User: What chemical problem does this site on the molybdopterin synthase sulfur carrier subunit from Aquabacterium pose for a nanobody?

Advisor: It sets exposed hydrophobic side chains beside a loop rich in acidic residues, so a binder must cover a greasy surface while satisfying the polar groups next to it. All structures and outcomes here come from computation, not experiment.

User: The target is: MITIRYFASLREKLGDGDALALHELGTPTVGGVREALMARSPLHAEALAARAGIRVSCDHELCDDAHAVTERAEVAFFPPVTGG

The starting nanobody is: EVQLVESGGGLVQAGDSLRLSCTASGRTLDDYSVAWFRQAPGKEREFVSVILVDINIKDYADSVRGRFSISADSAKNTVYLQMNSLKPEDTAVYYCAVAGEDYIDKETLEDRVLHWGQGTQVTVSS

Numbering is sequential along each chain, with no antibody scheme. How do they meet?

Advisor: Mainly through the binder's CDR2 loop, whose backbone hydrogen-bonds to target His60 and Leu62. Binder framework residues Tyr60 and Arg65 add packing and a salt bridge, respectively, with target Glu61. Each mutant is compared with the parent, the best design so far.

User: Take Ile57Leu in CDR2 with Asp102Pro in CDR3. Ile57 packs against target Ser57 and Phe78, while Asp102 grazes the target's tail, Val81 to Gly84. How does binding compare?

Advisor: It is predicted to be worse, with no reliable pose. Leucine's different branching or proline's rigid backbone could be responsible.

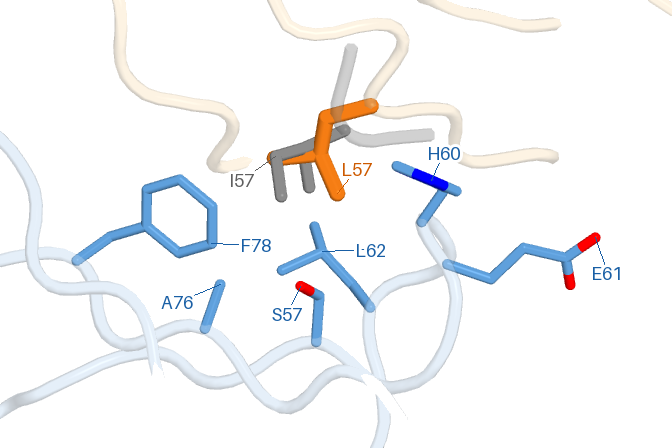
Ile57Leu near target Ser57 and Phe78, with the old side chain gray, the new one orange and target residues blue. Throughout, dashed lines are the polar contacts of just the one model drawn; the description keeps to bonds found in a majority of the models.

User: Binder Asp59 rests on target Leu62, and Tyr103 has no stable contact. Is complex formation favoured by Asp59Glu with Tyr103Asn?

Advisor: It is predicted to be strongly disfavoured. No dependable pose emerges, so contacts cannot explain why.

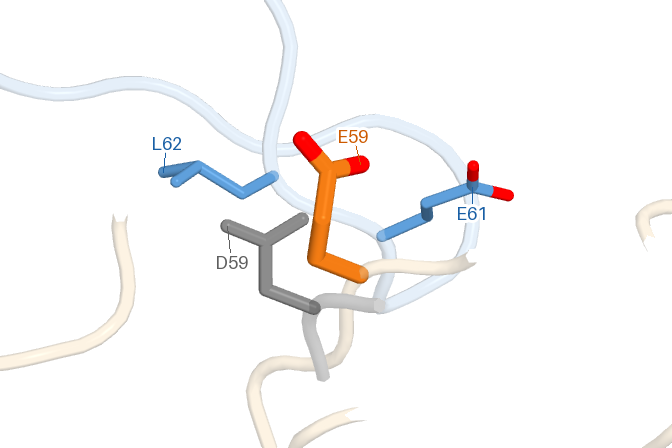
Asp59Glu beside target Glu61 and Leu62.

User: What is the net effect of Asp102Ile with Tyr103Phe, at those two loosely engaged CDR3 positions?

Advisor: Essentially none is predicted. Ile102 reaches target Val81, and Phe103 meets target Arg55, Phe78 and Val81, but the added packing does not displace the parent.

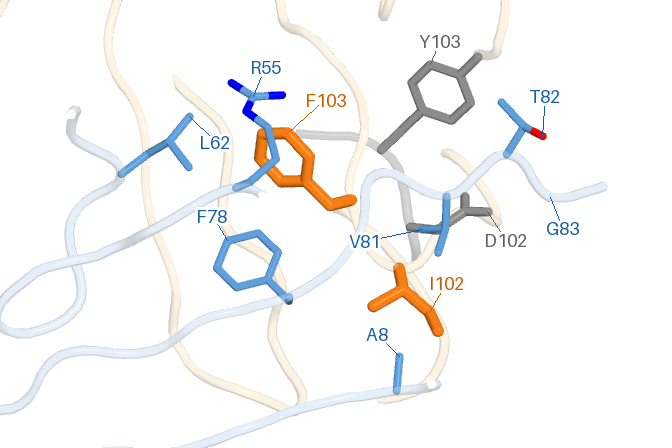
Asp102Ile and Tyr103Phe near target Arg55, Phe78 and Val81.

User: Binder Asn56 makes a backbone hydrogen bond with target His60. Suppose Asn56Phe were introduced?

Advisor: Binding would probably weaken greatly, and the model finds no convincing pose. A large ring may not fit where the compact amide sits.

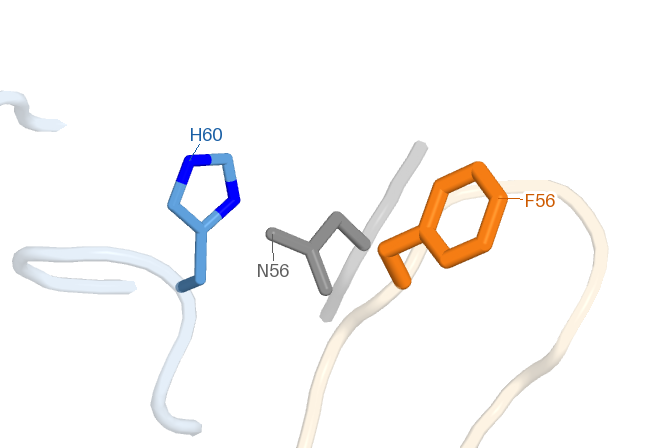
Asn56Phe beside target His60.

User: Binder Ile55 lies against target Phe7, while Asp105 has no lasting contact. How does Ile55Thr with Asp105Lys compare?

Advisor: Predicted binding is far worse, and the pose is uncertain. Threonine offers the ring less hydrophobic surface, though the charge reversal could also matter.

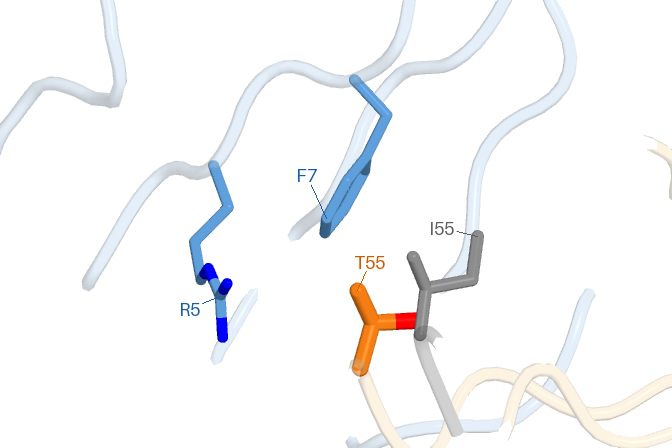
Ile55Thr near target Arg5 and Phe7.

User: Binder Lys58 pairs its backbone with target His60 and Leu62, and Thr108 makes no steady contact. Do Lys58Arg and Thr108Glu favour the complex?

Advisor: They do in the prediction, and this becomes the parent. Arg58 keeps the pairing and also lies against target His60, plausibly helped by its flat guanidinium group. Glu108 finds no regular partner, though its share cannot be separated.

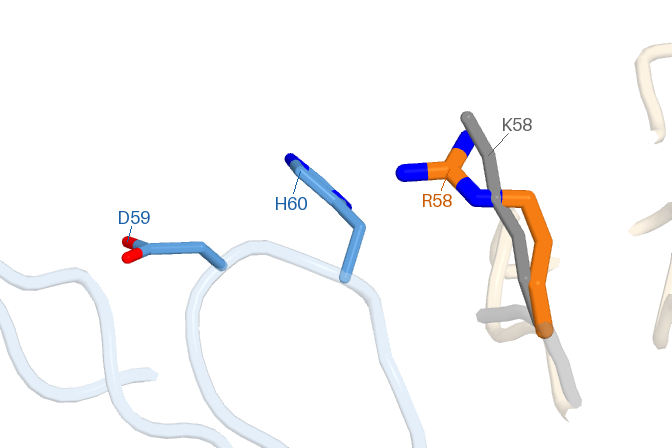
Lys58Arg near target Asp59 and His60.

User: What is the net effect of Arg58Asn with Asp59Gln? Binder Asp59 touches target Leu62 and sits near the like-charged Glu61.

Advisor: A predicted loss. Gln59 removes the repulsion and still touches target Leu62. Asn58 keeps the pairing but trades packing on target His60 for a hydrogen bond to its backbone, perhaps a poor exchange.

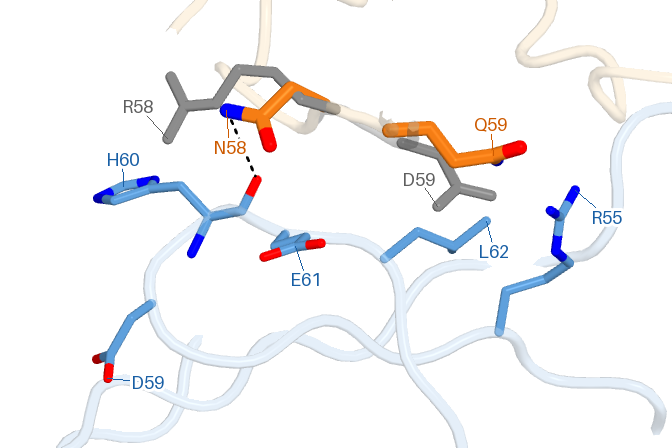
Arg58Asn and Asp59Gln near target His60, Glu61 and Leu62.

User: Binder Leu52 brushes target Phe78 and Thr82, and Glu101 has a backbone hydrogen bond with Thr82. What would Leu52Asn with Glu101Leu do?

Advisor: Binding would likely weaken sharply, with no trustworthy pose. A polar amide may suit the phenyl ring poorly, but either substitution could be responsible.

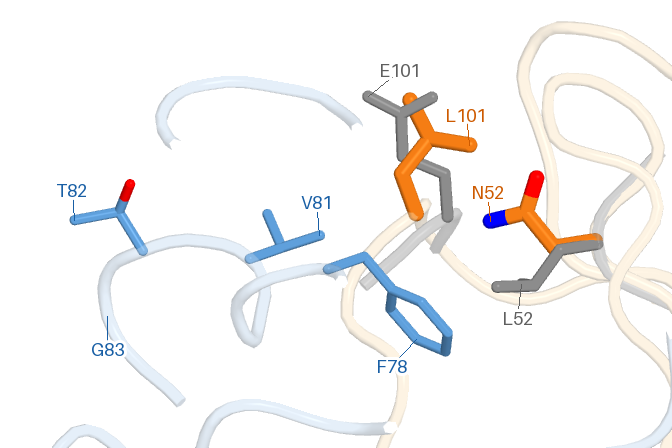
Leu52Asn and Glu101Leu near target Phe78 and Thr82.

User: In this parent, binder Asp102 touches target Val81. How does Asp102Tyr compare?

Advisor: It is predicted to bind better and is carried forward. The pose shifts, Tyr102 covers target Ala8, Phe78 and Val81, and binder Leu52 settles against Phe78. A ring probably suits this nonpolar patch better than a carboxylate, which is costly to strip of water.

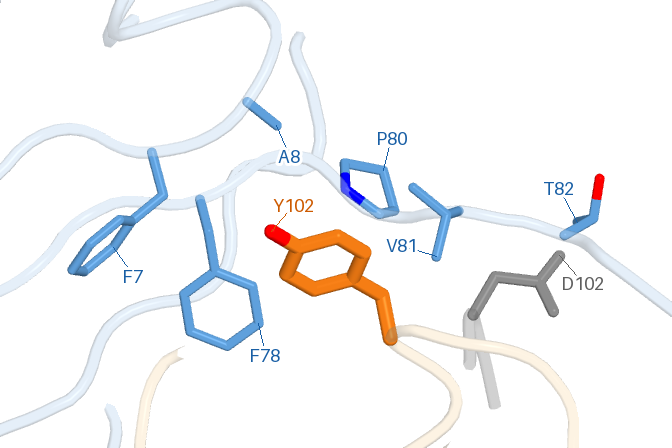
Asp102Tyr among target Ala8, Phe78 and Val81.

User: Binder Asn56 bonds to target His60, and Ile104 rests on target Leu62. Is the complex favoured by Asn56Arg with Ile104Arg?

Advisor: The prediction strongly disfavours it. Arg56 and Arg104 only skim target His60 and Arg55, respectively, and binder Arg58 loses its His60 packing. Long, charged side chains seem poor replacements for those close contacts.

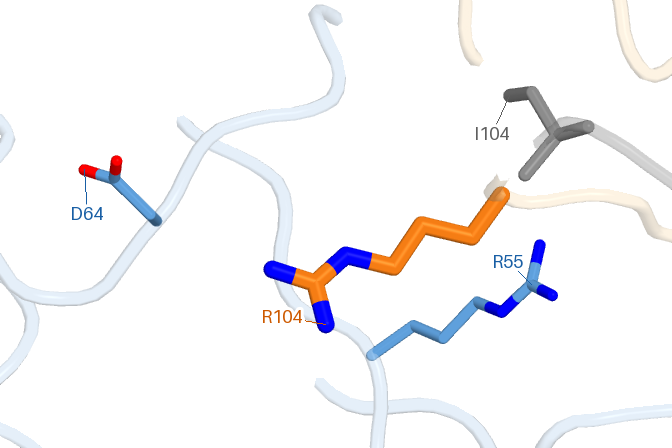
Ile104Arg near target Arg55 and Asp64, with the old binder laid onto the new pose.

User: Binder Leu52 contacts target Phe78. Tyr103 now lies on target Thr82 and Gly83, hydrogen-bonding to the Gly83 backbone. What is the net effect of Leu52Ile with Tyr103Arg?

Advisor: A predicted gain, giving a new parent. Ile52 stays on target Phe78, Arg103 moves to Val81, and binder Ile57 loses a contact with target Leu62. These contacts do not readily explain the gain.

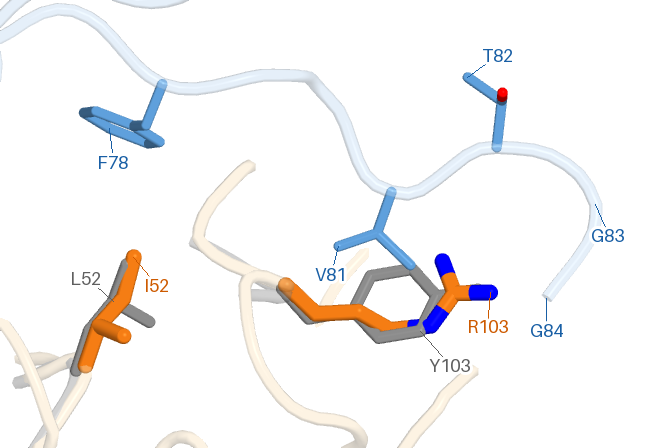
Leu52Ile and Tyr103Arg near target Phe78, Val81 and Gly83.

User: Suppose Asn56Ile and Tyr102Arg replaced the residues at target His60 and the Ala8, Phe78 and Val81 patch?

Advisor: Binding would probably fall steeply. Ile56 preserves the backbone bond, but Arg102 only grazes target Val81. Binder Ile55 and Arg58 also lose packing on target Phe78 and His60, respectively. Uncovering the patch is a likely contributor.

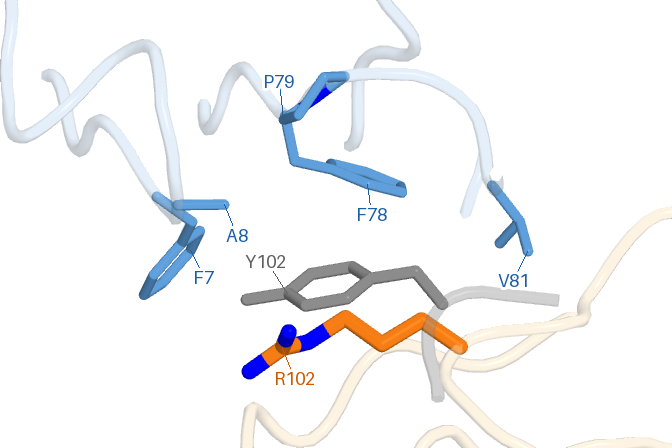
Tyr102Arg near target Ala8, Phe78 and Val81.

User: How does Tyr102Asp with Ile104Thr compare, changing the residues on that patch and on target Leu62?

Advisor: It is modelled as binding far worse. Asp102 retains only target Val81, and Thr104 scarcely reaches Leu62. Both give up hydrophobic surface, which may explain the loss.

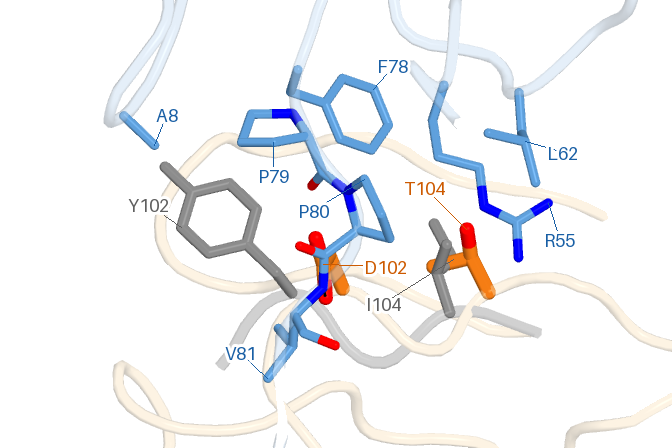
Tyr102Asp and Ile104Thr near target Leu62, Phe78 and Val81.

User: With binder Ile52 on target Phe78 and Asn56 bonded to target His60, do Ile52Met and Asn56Arg favour the complex?

Advisor: They are predicted to disfavour it heavily. Met52 still meets target Phe78, though binder Ile55 no longer does. Arg56 again loses the His60 bond, making it a plausible cause.

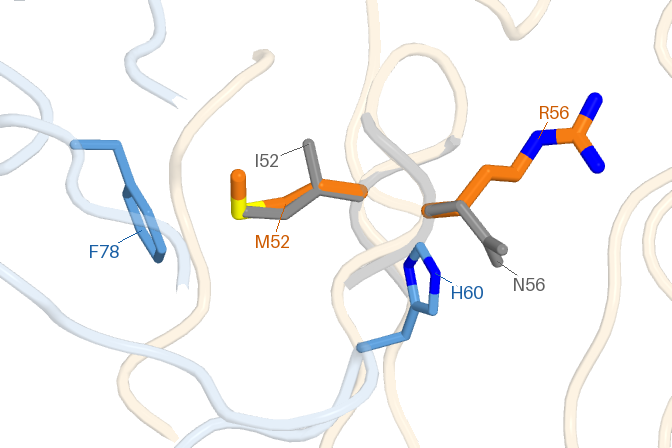
Ile52Met and Asn56Arg near target His60 and Phe78.

User: Binder Ile52 and Tyr102 both contact target Phe78. What is the net effect of Ile52Arg with Tyr102Asp?

Advisor: A large predicted loss. Arg52 has no stable partner and Asp102 touches only target Val81. Binder Ile104 moves onto Phe78, apparently without making up for them.

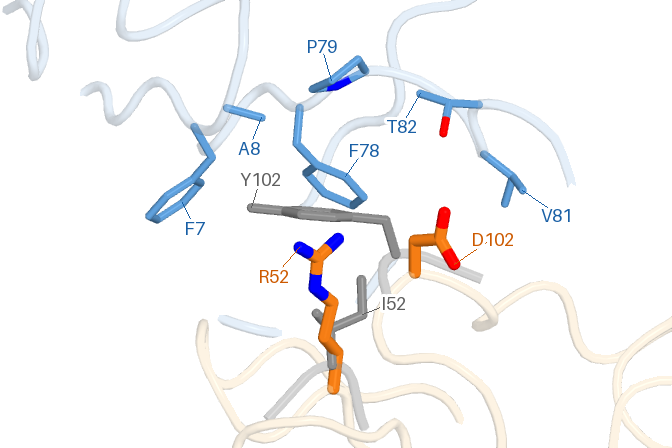
Ile52Arg and Tyr102Asp near target Ala8, Phe78 and Val81.

User: Binder Ile57 sits on target Ser57 and Phe78, with Tyr102 on its usual patch. What would Ile57Arg with Tyr102Phe do?

Advisor: Binding would likely weaken greatly. Yet Arg57 packs against target Phe7, His60 and Phe78, hydrogen-bonds to Ser57 and His60, and forms a salt bridge with Glu74. Burying its charge may cost more than those bonds repay. Phe102 also keeps target Ala8 and Phe78 but loses Val81, so the cause is unresolved.

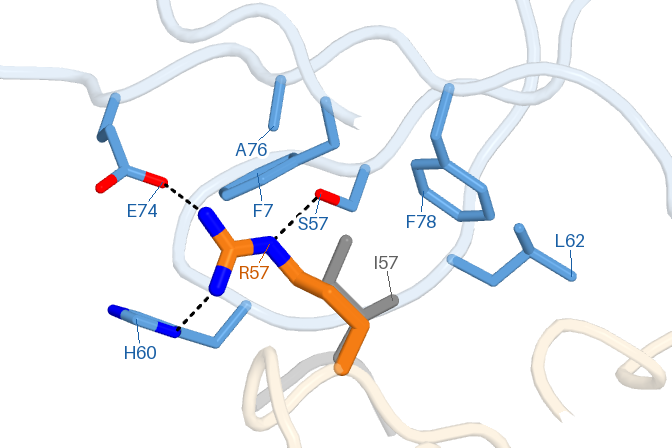
Ile57Arg among target Phe7, Ser57, His60, Glu74 and Phe78.

User: Binder Asn56 bonds to target His60, while Arg58 packs on it and pairs with the target backbone. How does Asn56Asp with Arg58Tyr compare?

Advisor: It is predicted to bind better and becomes the parent. The backbone bonds survive, Asp56 adds packing on target His60, Tyr58 spans His60 and Glu61, and binder Ile57 gains target Phe7. A compact residue and a broad ring seem to fit this loop well together.

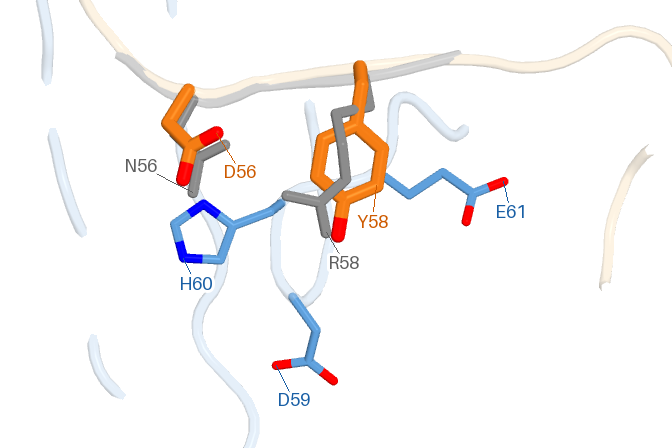
Asn56Asp and Arg58Tyr near target Asp59, His60 and Glu61.

User: Binder Tyr102 now rests on target Ala8 and Phe78. Is the complex favoured by Tyr102Asp alone?

Advisor: It is strongly disfavoured in the prediction. Asp102 leaves both for target Val81. This single substitution supports the inference that covering the patch matters.

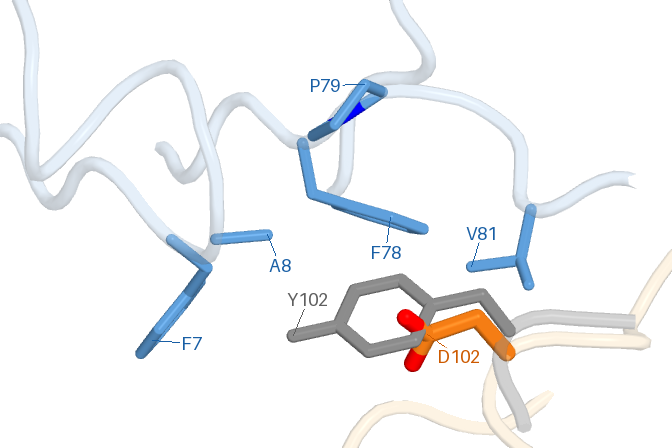
Tyr102Asp near target Ala8, Phe78 and Val81.

User: And the net effect of Tyr58Lys, replacing the ring on target His60 and Glu61?

Advisor: A predicted loss. Lys58 keeps the backbone pairing but loses both packing contacts, suggesting that the ring contributes in its own right.

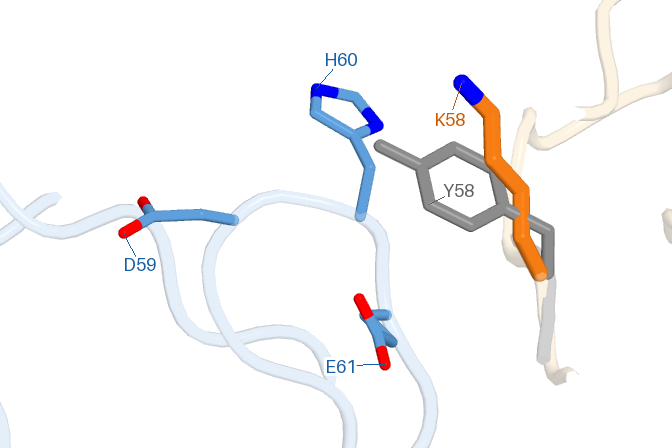
Tyr58Lys near target His60 and Glu61.

User: Which design is best overall?

Advisor: The one carrying Leu52Ile, Asn56Asp, Lys58Tyr, Asp102Tyr, Tyr103Arg and Thr108Glu. It has a confidently modelled interface and is predicted to bind far better than the start.

Its sequence is: EVQLVESGGGLVQAGDSLRLSCTASGRTLDDYSVAWFRQAPGKEREFVSVIIVDIDIYDYADSVRGRFSISADSAKNTVYLQMNSLKPEDTAVYYCAVAGEYRIDKEELEDRVLHWGQGTQVTVSS

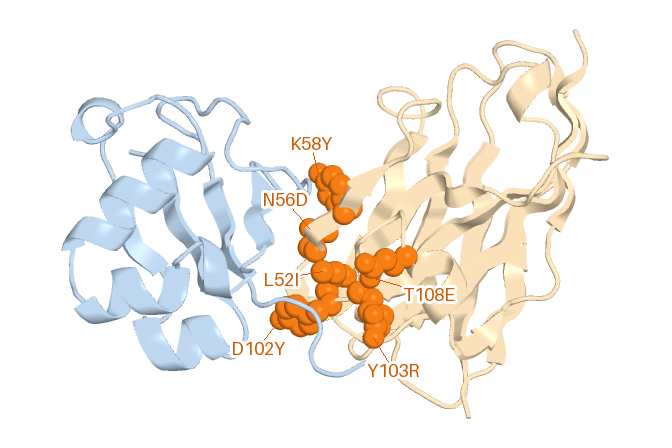
The whole final complex, with the target pale blue, the binder pale orange and side chains that differ from the start as orange spheres.

User: What does this target want from a binder?

Advisor: The predictions favour hydrophobic cover for target Phe7, Ala8 and Phe78, supplied by isoleucines at binder positions 52, 55 and 57 and by Tyr102. At the target's His60 to Leu62 stretch, they favour backbone pairing, a compact Asn or Asp at binder position 56 and tyrosine at 58. Binder Ile104 and Asp59 cover target Leu62, Arg103 lies on Val81, and Tyr60 and Arg65 hold Glu61.

They argue against bulk at binder position 56 and aspartate at 102. Polar or charged replacements at 52, 55, 57 and 104 also look unfavourable, though each comes paired with another substitution. Extra hydrogen bonds or a salt bridge do not by themselves mean better predicted binding.